Engineer: The target is a Gar1/Naf1 family protein from Heimdallarchaeum, possibly just one domain of it.

Target sequence: MSAPPIKKLGRFLHISDLGNLIIKSPDKLPKIGSAVVTEKMVHIGVVNDIFGPVKAPYVSVKLKEGAQEYLSPETILYSLQPKKKRKQKKKRFK

Starting design, an 80-residue minibinder: MEFFRLLGKNKRDYQYGSLAYEVLEIKEKGGEPSKRMIRELRDNLEVYKKFSETPEDYEDAVEMLKRISPRIYYLVLIAQ

Structure prediction before any mutation:
């Protein structure tokens, strides 16, 4: 998948104690709620949060049940445009 | 994502992400964040603790959380 609205996230750094997949500082930040897929287009979860330093944020991905069987240290992850599957964030800056 | 720049006047602005702002919004409206939201916020902070460049970077983020909401700081980092 190489279309412009698809953002390469890279390999994951860590899977947290709650089972969230952590990616450090992807070149382009995804939108929260975006679907996350492997390079084989297997849907493994959604972007859950972005946190940490402004210059080097972490991206947290809430994994689907069973998603870890499709993941290895070499797996490259991508985000896709969201489709109205989650609540919108209510906070906004002007 | 502009919400990461709130309260920062130094180069070392620490962010708690959209989950942290969501928790603070609920508190501002007189509600209580769910236990699930608290666990997710704790999980994020534990990742940051594990991978931050220096212990001081993590401790500054914790102090900022404590300053913003002593109650949320307690629920996330102390009560467990």
């Amino acid at each position: 998948m190489s279309a412009p609205p698809i953002k390469k996230l890279g390999r994951f750094l860590h899977i947290s104690d709650l089972g969230n997949l952590i990616i450090k500082s992807p070149d382009k930040l995804p939108k929260i709620g975006s679907a996350v897929v492997t390079e084989k287009m297997v849907h493994i979860g959604v972007v859950n949060d972005i946190f940490g330093p402004v210059k080097a944020p972490y991206v947290s991905v809430k994994l689907k049940e069973g998603a870890q069987e499709y993941l290895s240290p070499e797996t490259i992850l991508y985000s896709l445009q969201p489709k109205k599957k989650r609540k919108q964030k209510k906070k906004r800056f002007k | 994502m502009e919400f990461f720049r709130l309260l920062g006047k130094n180069k070392r602005d620490y962010q708690y992400g959209s989950l942290a702002y969501e928790v603070l919004e609920i508190k501002e409206k007189g509600g209580e964040p769910s236990k699930r939201m608290i666990r997710e916020l704790r999980d994020n902070l534990e990742v940051y603790k594990k991978f931050s460049e220096t212990p001081e970077d993590y401790e500054d983020a914790v102090e900022m959380l404590k300053r913003i909401s002593p109650r949320i700081y307690y629920l996330v980092l102390i009560a467990q």

What is the site like?

Analyst: The target's strands present hydrophobic Leu13, Ile22, Phe51 and Tyr58 alongside polar His14, Ser16, Asn20 and Asp49. Its loops add Asp17, Leu18, Ile32 and the stretch from Gly52 to Val54. All structures and outcomes here are computed predictions, not measurements.

Engineer: Is the Q15L/S18K candidate predicted to bind more tightly than the starting design?

Analyst: No, far less tightly, with no reliable pose. Binder Gln15 originally pairs backbones with target Gly52 and rests on Val54, while binder Ser18 makes a backbone hydrogen bond to target Asp49. New side chains could disturb that close approach, but either substitution may be responsible.

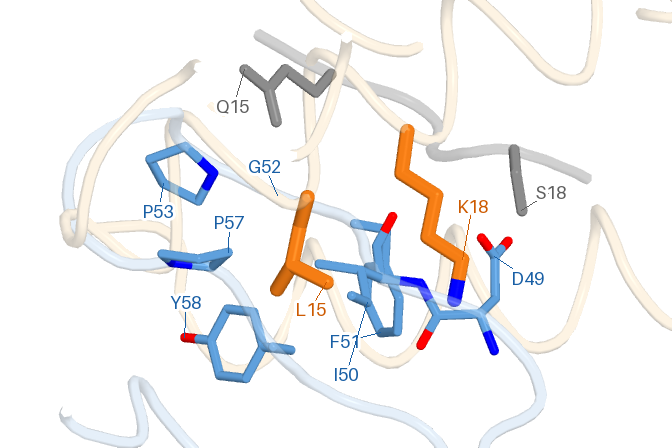
Q15L/S18K overlaid on the earlier pose near target Asp49 and Gly52, with old side chains gray, new ones orange and target residues blue. The close-ups each come from a single predicted structure, whose polar contacts are dashed; only those that persist from model to model count as bonds in the text.

Engineer: Is D43F/F51Q neutral for predicted binding?

Analyst: No, it's highly detrimental, leaving placement uncertain. Binder Asp43 hydrogen-bonds to target Ser16, Asn20 and the Leu18 backbone, which a phenyl ring cannot do. Binder Phe51 covers target Leu13, His14 and Tyr58, where glutamine offers less hydrophobic surface. Both losses may matter.

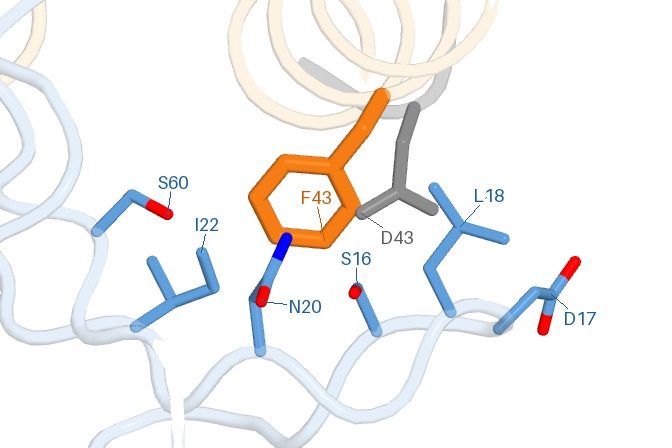
D43F overlaid on the earlier pose near target Ser16, Leu18 and Asn20.

Engineer: Tell me if Y48I/F51L compromises predicted binding.

Analyst: It doesn't; it strengthens it, and this becomes the running best. Binder position 48 trades target Pro53 for Phe51 while keeping Tyr58. Binder Leu51 still covers target Leu13, His14 and Tyr58. The pose shifts, giving up backbone hydrogen bonds from binder Gln15 and Ser18 but bringing binder Lys50 into a salt bridge with target Asp17. Smaller hydrophobic side chains may seat the helix better, though the credit is shared.

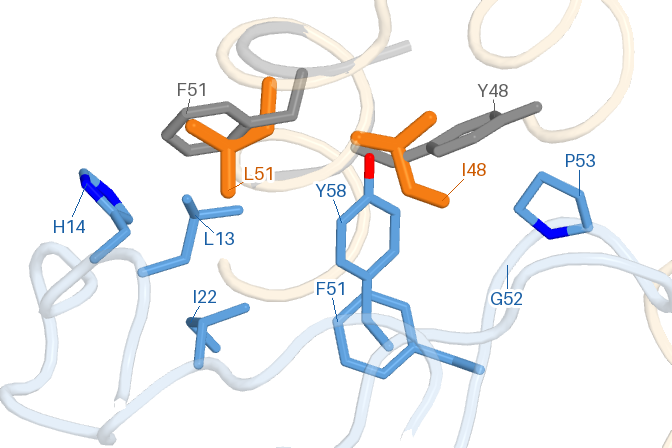
Y48I/F51L beside target Leu13, His14, Phe51 and Tyr58.

Engineer: Does S18P/E46R compromise predicted binding relative to the running best?

Analyst: No, it roughly matches it, and isn't kept. Binder Pro18 settles against target Ile32 and Asp49, which serine only grazes. Binder Arg46 forms a salt bridge with target Asp17, where glutamate has no steady partner. Losses in the shifted pose, including binder Leu19's backbone bond to target Asp49, may offset those gains.

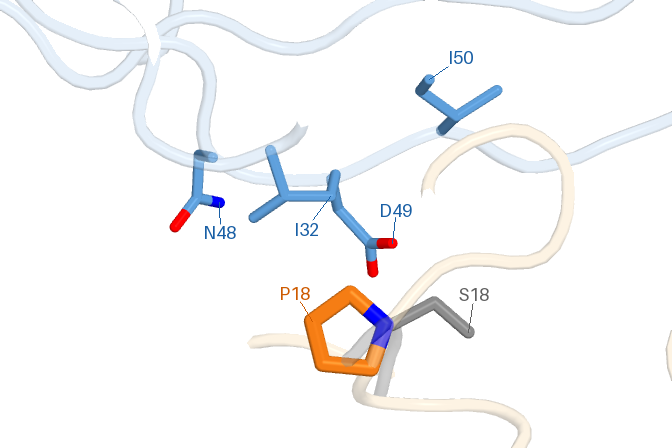
S18P beside target Ile32 and Asp49.

Engineer: Determine whether predicted binding rises after E2G/N44R.

Analyst: No, it falls steeply, and no convincing pose emerges. Binder Glu2 only brushes target Val54, whereas binder Asn44 hydrogen-bonds to target Asp49 and lies against Phe51. Arginine could be too long there, despite its complementary charge.

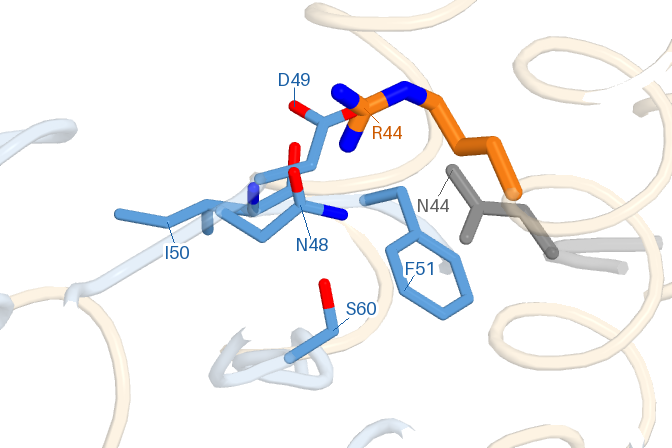
N44R overlaid on the earlier pose near target Asp49 and Phe51.

Engineer: Summarise the predicted binding consequence of L19N/L51K.

Analyst: Essentially unaltered binding, so the running best stands. Binder Asn19 hydrogen-bonds to target Asp49, as leucine's backbone does. Binder Lys51 loses target Tyr58 but retains Leu13 and His14, perhaps because its hydrocarbon stem can stand in for leucine.

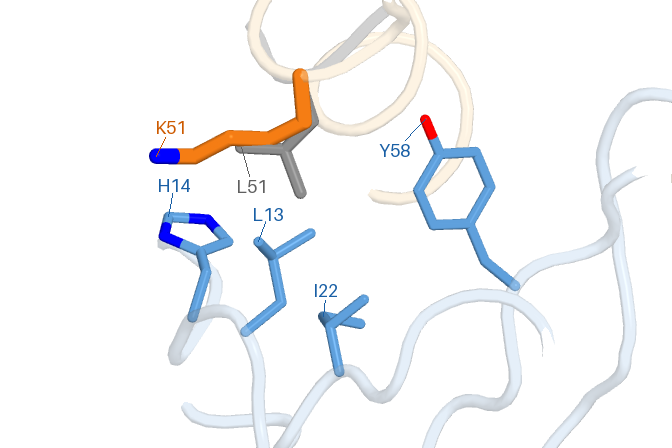
L51K beside target Leu13, His14 and Tyr58.

Engineer: Is R39S/I48L predicted to bind more tightly than the running best?

Analyst: No, less tightly. Binder position 39 skims target Leu18 either way. Binder Leu48 keeps isoleucine's contacts with target Phe51 and Tyr58 and adds Gly52, which binder Phe3 loses. The contacts don't clearly explain the decline.

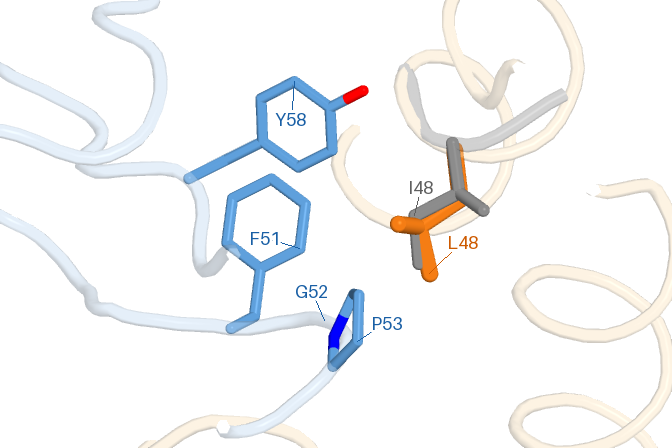
I48L beside target Phe51, Gly52 and Tyr58.

Engineer: Is Y16F/D57E neutral for predicted binding?

Analyst: No, it's severely detrimental, with no dependable pose. In the running best, binder Tyr16 leans on target Lys31, and binder Asp57 on target Pro53. Removing a hydroxyl and adding a methylene look conservative, and those contacts don't reveal why the cost is so large.

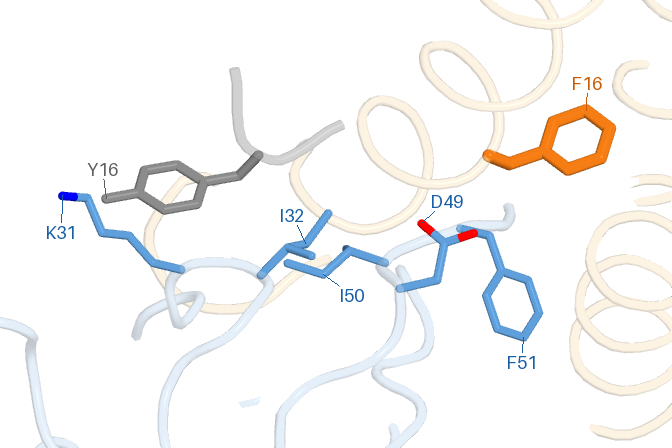
Y16F overlaid on the earlier pose near target Lys31 and Ile32.

Engineer: Tell me if F3V/L51R compromises predicted binding.

Analyst: Yes, it's compromised. Binder Phe3 lies against target Gly52 and Pro53, but valine finds no lasting contact. Binder Arg51 keeps leucine's partners and adds a hydrogen bond to target His14 as the pose moves. The missing ring may outweigh that bond, though neither substitution is isolated.

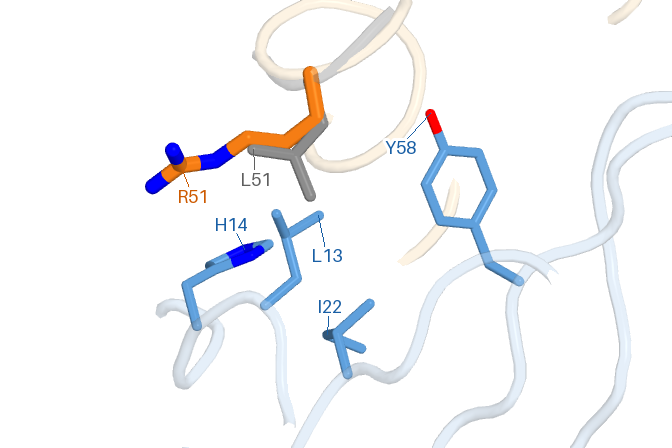
L51R beside target Leu13, His14 and Tyr58.

Engineer: Does E40N/L51Y compromise predicted binding relative to the running best?

Analyst: Yes, heavily, and the pose becomes unreliable. Binder Glu40 touches target Leu18, hydrogen-bonds to Asn20 and Asn48, and forms a salt bridge with Lys62. Asparagine is shorter and uncharged, while tyrosine at binder position 51 may crowd leucine's place against target Leu13, His14 and Tyr58.

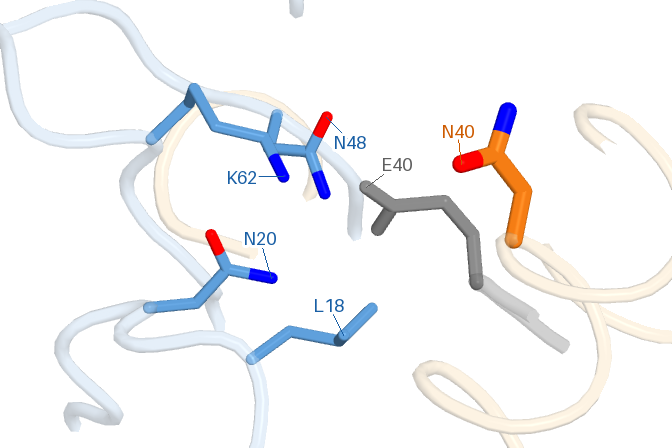
E40N overlaid on the earlier pose near target Asn20, Asn48 and Lys62.

Engineer: Determine whether predicted binding rises after L7Y/E40K.

Analyst: No, it falls sharply, with no trustworthy placement. Binder Leu7 hardly reaches target Ile50, though tyrosine's bulk could disturb the fold. Binder Lys40 would put a positive charge by target Lys62. Both candidates lacking Glu40 fare badly, suggesting its acid helps this pose.

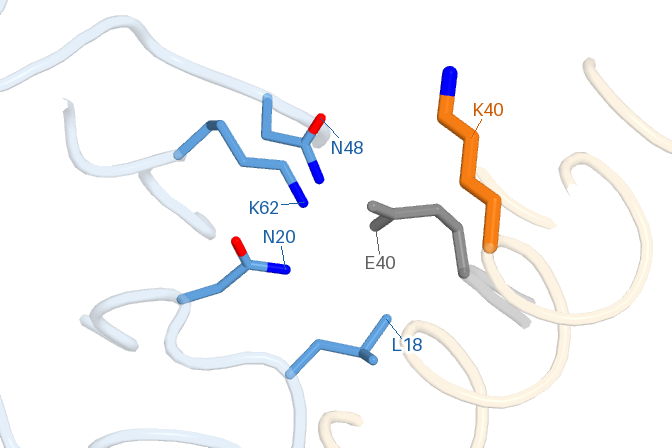
E40K overlaid on the earlier pose near target Asn20, Asn48 and Lys62.

Engineer: Summarise the predicted binding consequence of S18Y/K50S.

Analyst: Greatly reduced binding, without a credible pose. Binder Ser50 cannot keep lysine's salt bridge to target Asp17. Binder Ser18 sits just off target Ile32, Asp49 and Ile50, a gap that may admit proline but not tyrosine or lysine.

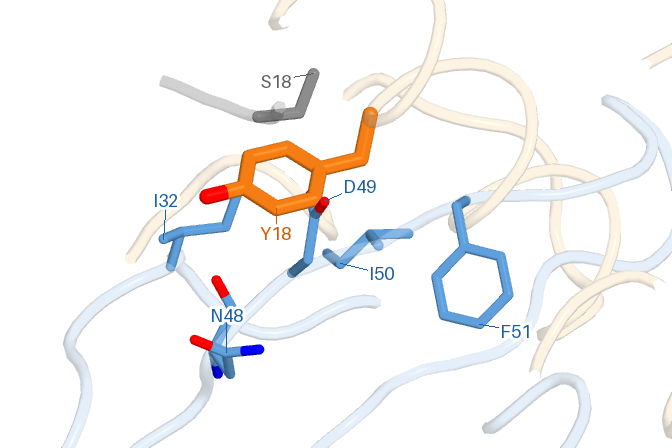
S18Y overlaid on the earlier pose near target Ile32, Asp49 and Ile50.

Engineer: Is E2G/S18P predicted to bind more tightly than the running best?

Analyst: Yes, more tightly, and it becomes the running best. Binder Gly2 gives up a faint contact with target Val54, while binder Pro18 nestles against target Ile32 and Asp49. As the pose shifts, binder Asp13 pairs backbones with target Val54, and binder Tyr14 and Gln15 gain contacts with target Gly52 and Ile50 respectively. Some contacts from binder Phe3, Leu19 and Glu40 disappear. Proline may steady the neighbouring loop, but S18P/E46R brings no predicted gain, so it cannot take sole credit. Gly2's presence here also points to Arg44 as the problem in E2G/N44R.

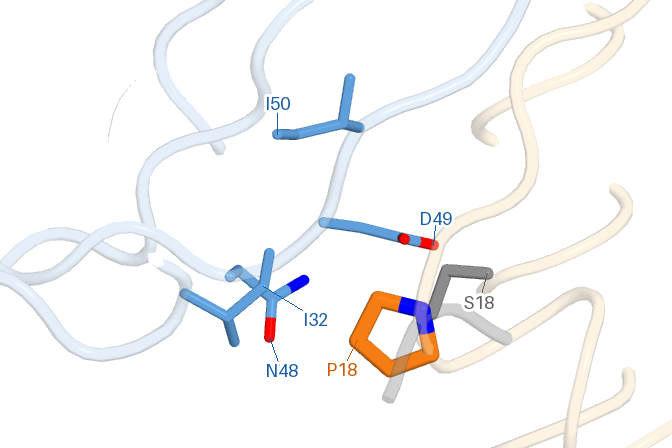
S18P beside target Ile32, Asp49 and Ile50.

Engineer: Is Y16F/K50E neutral for predicted binding?

Analyst: No, it's strongly detrimental. Binder position 16 grazes target Ile50 with either ring. Binder Glu50 hydrogen-bonds to target His14 but replaces the salt bridge to Asp17 with like charges, and binder Ser52 loses its backbone bond to target Tyr58. Repulsion is a plausible cause, although Y16F also appears in an earlier poor candidate.

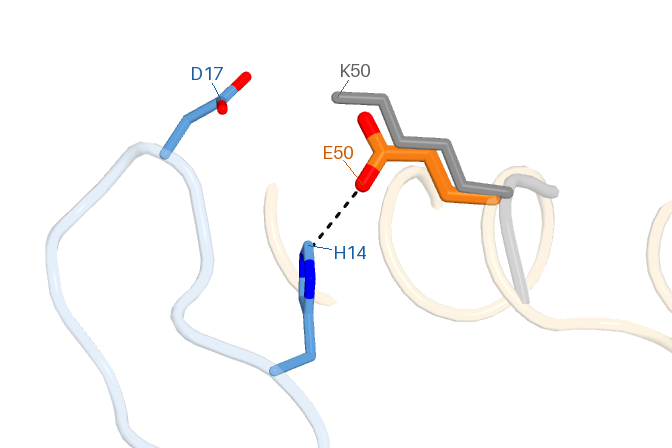
K50E beside target His14 and Asp17, with the old binder overlaid on the new pose.

Engineer: Tell me if D43E/D57S compromises predicted binding.

Analyst: Yes, badly, leaving the pose in doubt. Binder Asp43 now hydrogen-bonds to target Ser16 and the backbones of Asp17 and Leu18. Glutamate keeps the charge but may overshoot those partners. Serine could also weaken binder position 57's contact with target Pro53.

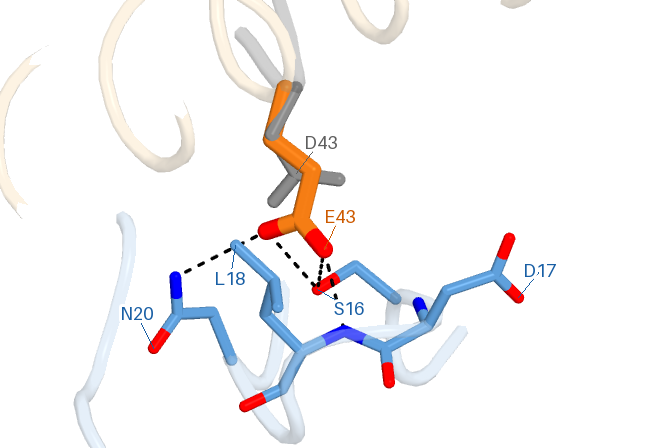
D43E beside target Ser16, Asp17 and Leu18.

Engineer: Does D43W/N44L compromise predicted binding relative to the running best?

Analyst: Yes, severely, with no settled pose. Tryptophan cannot reproduce binder Asp43's hydrogen bonds, and leucine cannot replace binder Asn44's bond to target Asp49. Covering these polar target groups without partners is probably costly.

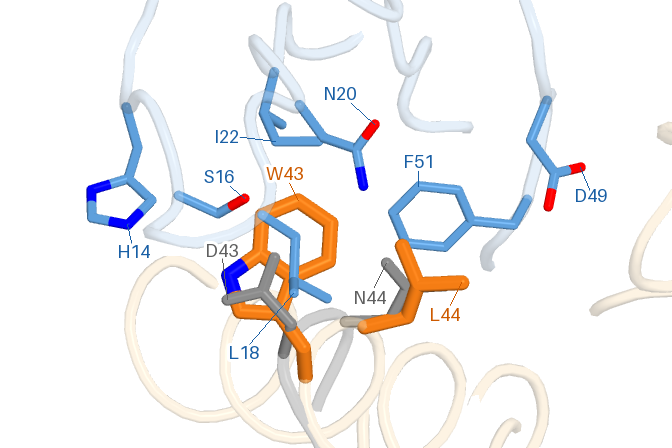
D43W/N44L beside target Ser16, Leu18, Asp49 and Phe51.

Engineer: Determine whether predicted binding rises after Y14N/V47L.

Analyst: No, it falls a long way. Binder Tyr14 lies on target Phe51 and hydrogen-bonds to the Gly52 backbone; asparagine only skims nearby residues. Binder Leu47 keeps valine's contacts with target Ile22 and Phe51 but trades Tyr58 for His14 and Ser16. Binder Tyr16 takes over Tyr14's partners in a shifted pose, yet binder Asp13 and Gln15 lose their backbone pairing, which may explain the drop.

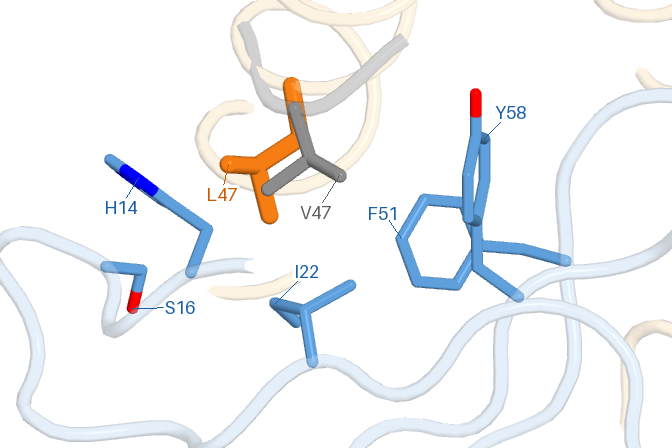
V47L beside target His14, Ser16, Ile22, Phe51 and Tyr58.

Engineer: Which design is best overall, and what does this target want?

Analyst: The best carries E2G/S18P/Y48I/F51L. It is predicted to bind far better than the start, with a confidently modelled interface.

Final design: MGFFRLLGKNKRDYQYGPLAYEVLEIKEKGGEPSKRMIRELRDNLEVIKKLSETPEDYEDAVEMLKRISPRIYYLVLIAQ

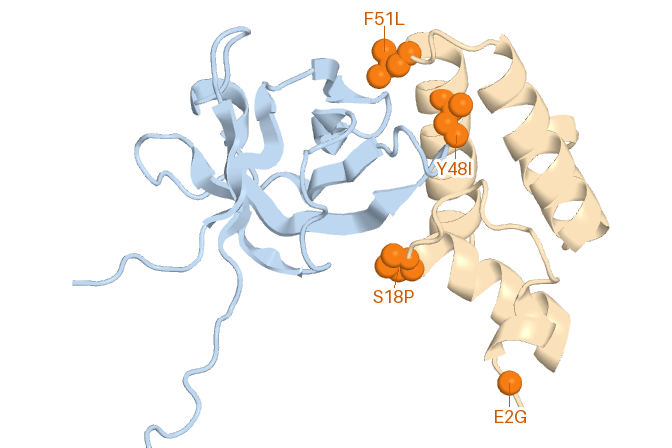
The final complex, with the target pale blue, the binder pale orange and side chains differing from the start as orange spheres.

The predictions favor a binder loop whose Asp13, Gln15 and Gly17 pair backbones with target Val54, Gly52 and Ile50, supported by aromatic Tyr14 and compact Pro18. On the binder's helix, they favor modest hydrophobic side chains, Val47, Ile48 and Leu51, over target Leu13, Ile22, Phe51 and Tyr58, with some tolerance for lysine at 51. Short polar binder residues Asp43 and Asn44 suit target Ser16 and Asp49, and positive Lys50 suits target Asp17. Binder Tyr16, Glu40 and Asp57 also appear worth keeping.

They disfavor large side chains at binder position 18, longer or hydrophobic ones at 43 and 44, and losing the charge at 40 or 50. Because the substitutions come in pairs, each single-position preference remains an inference.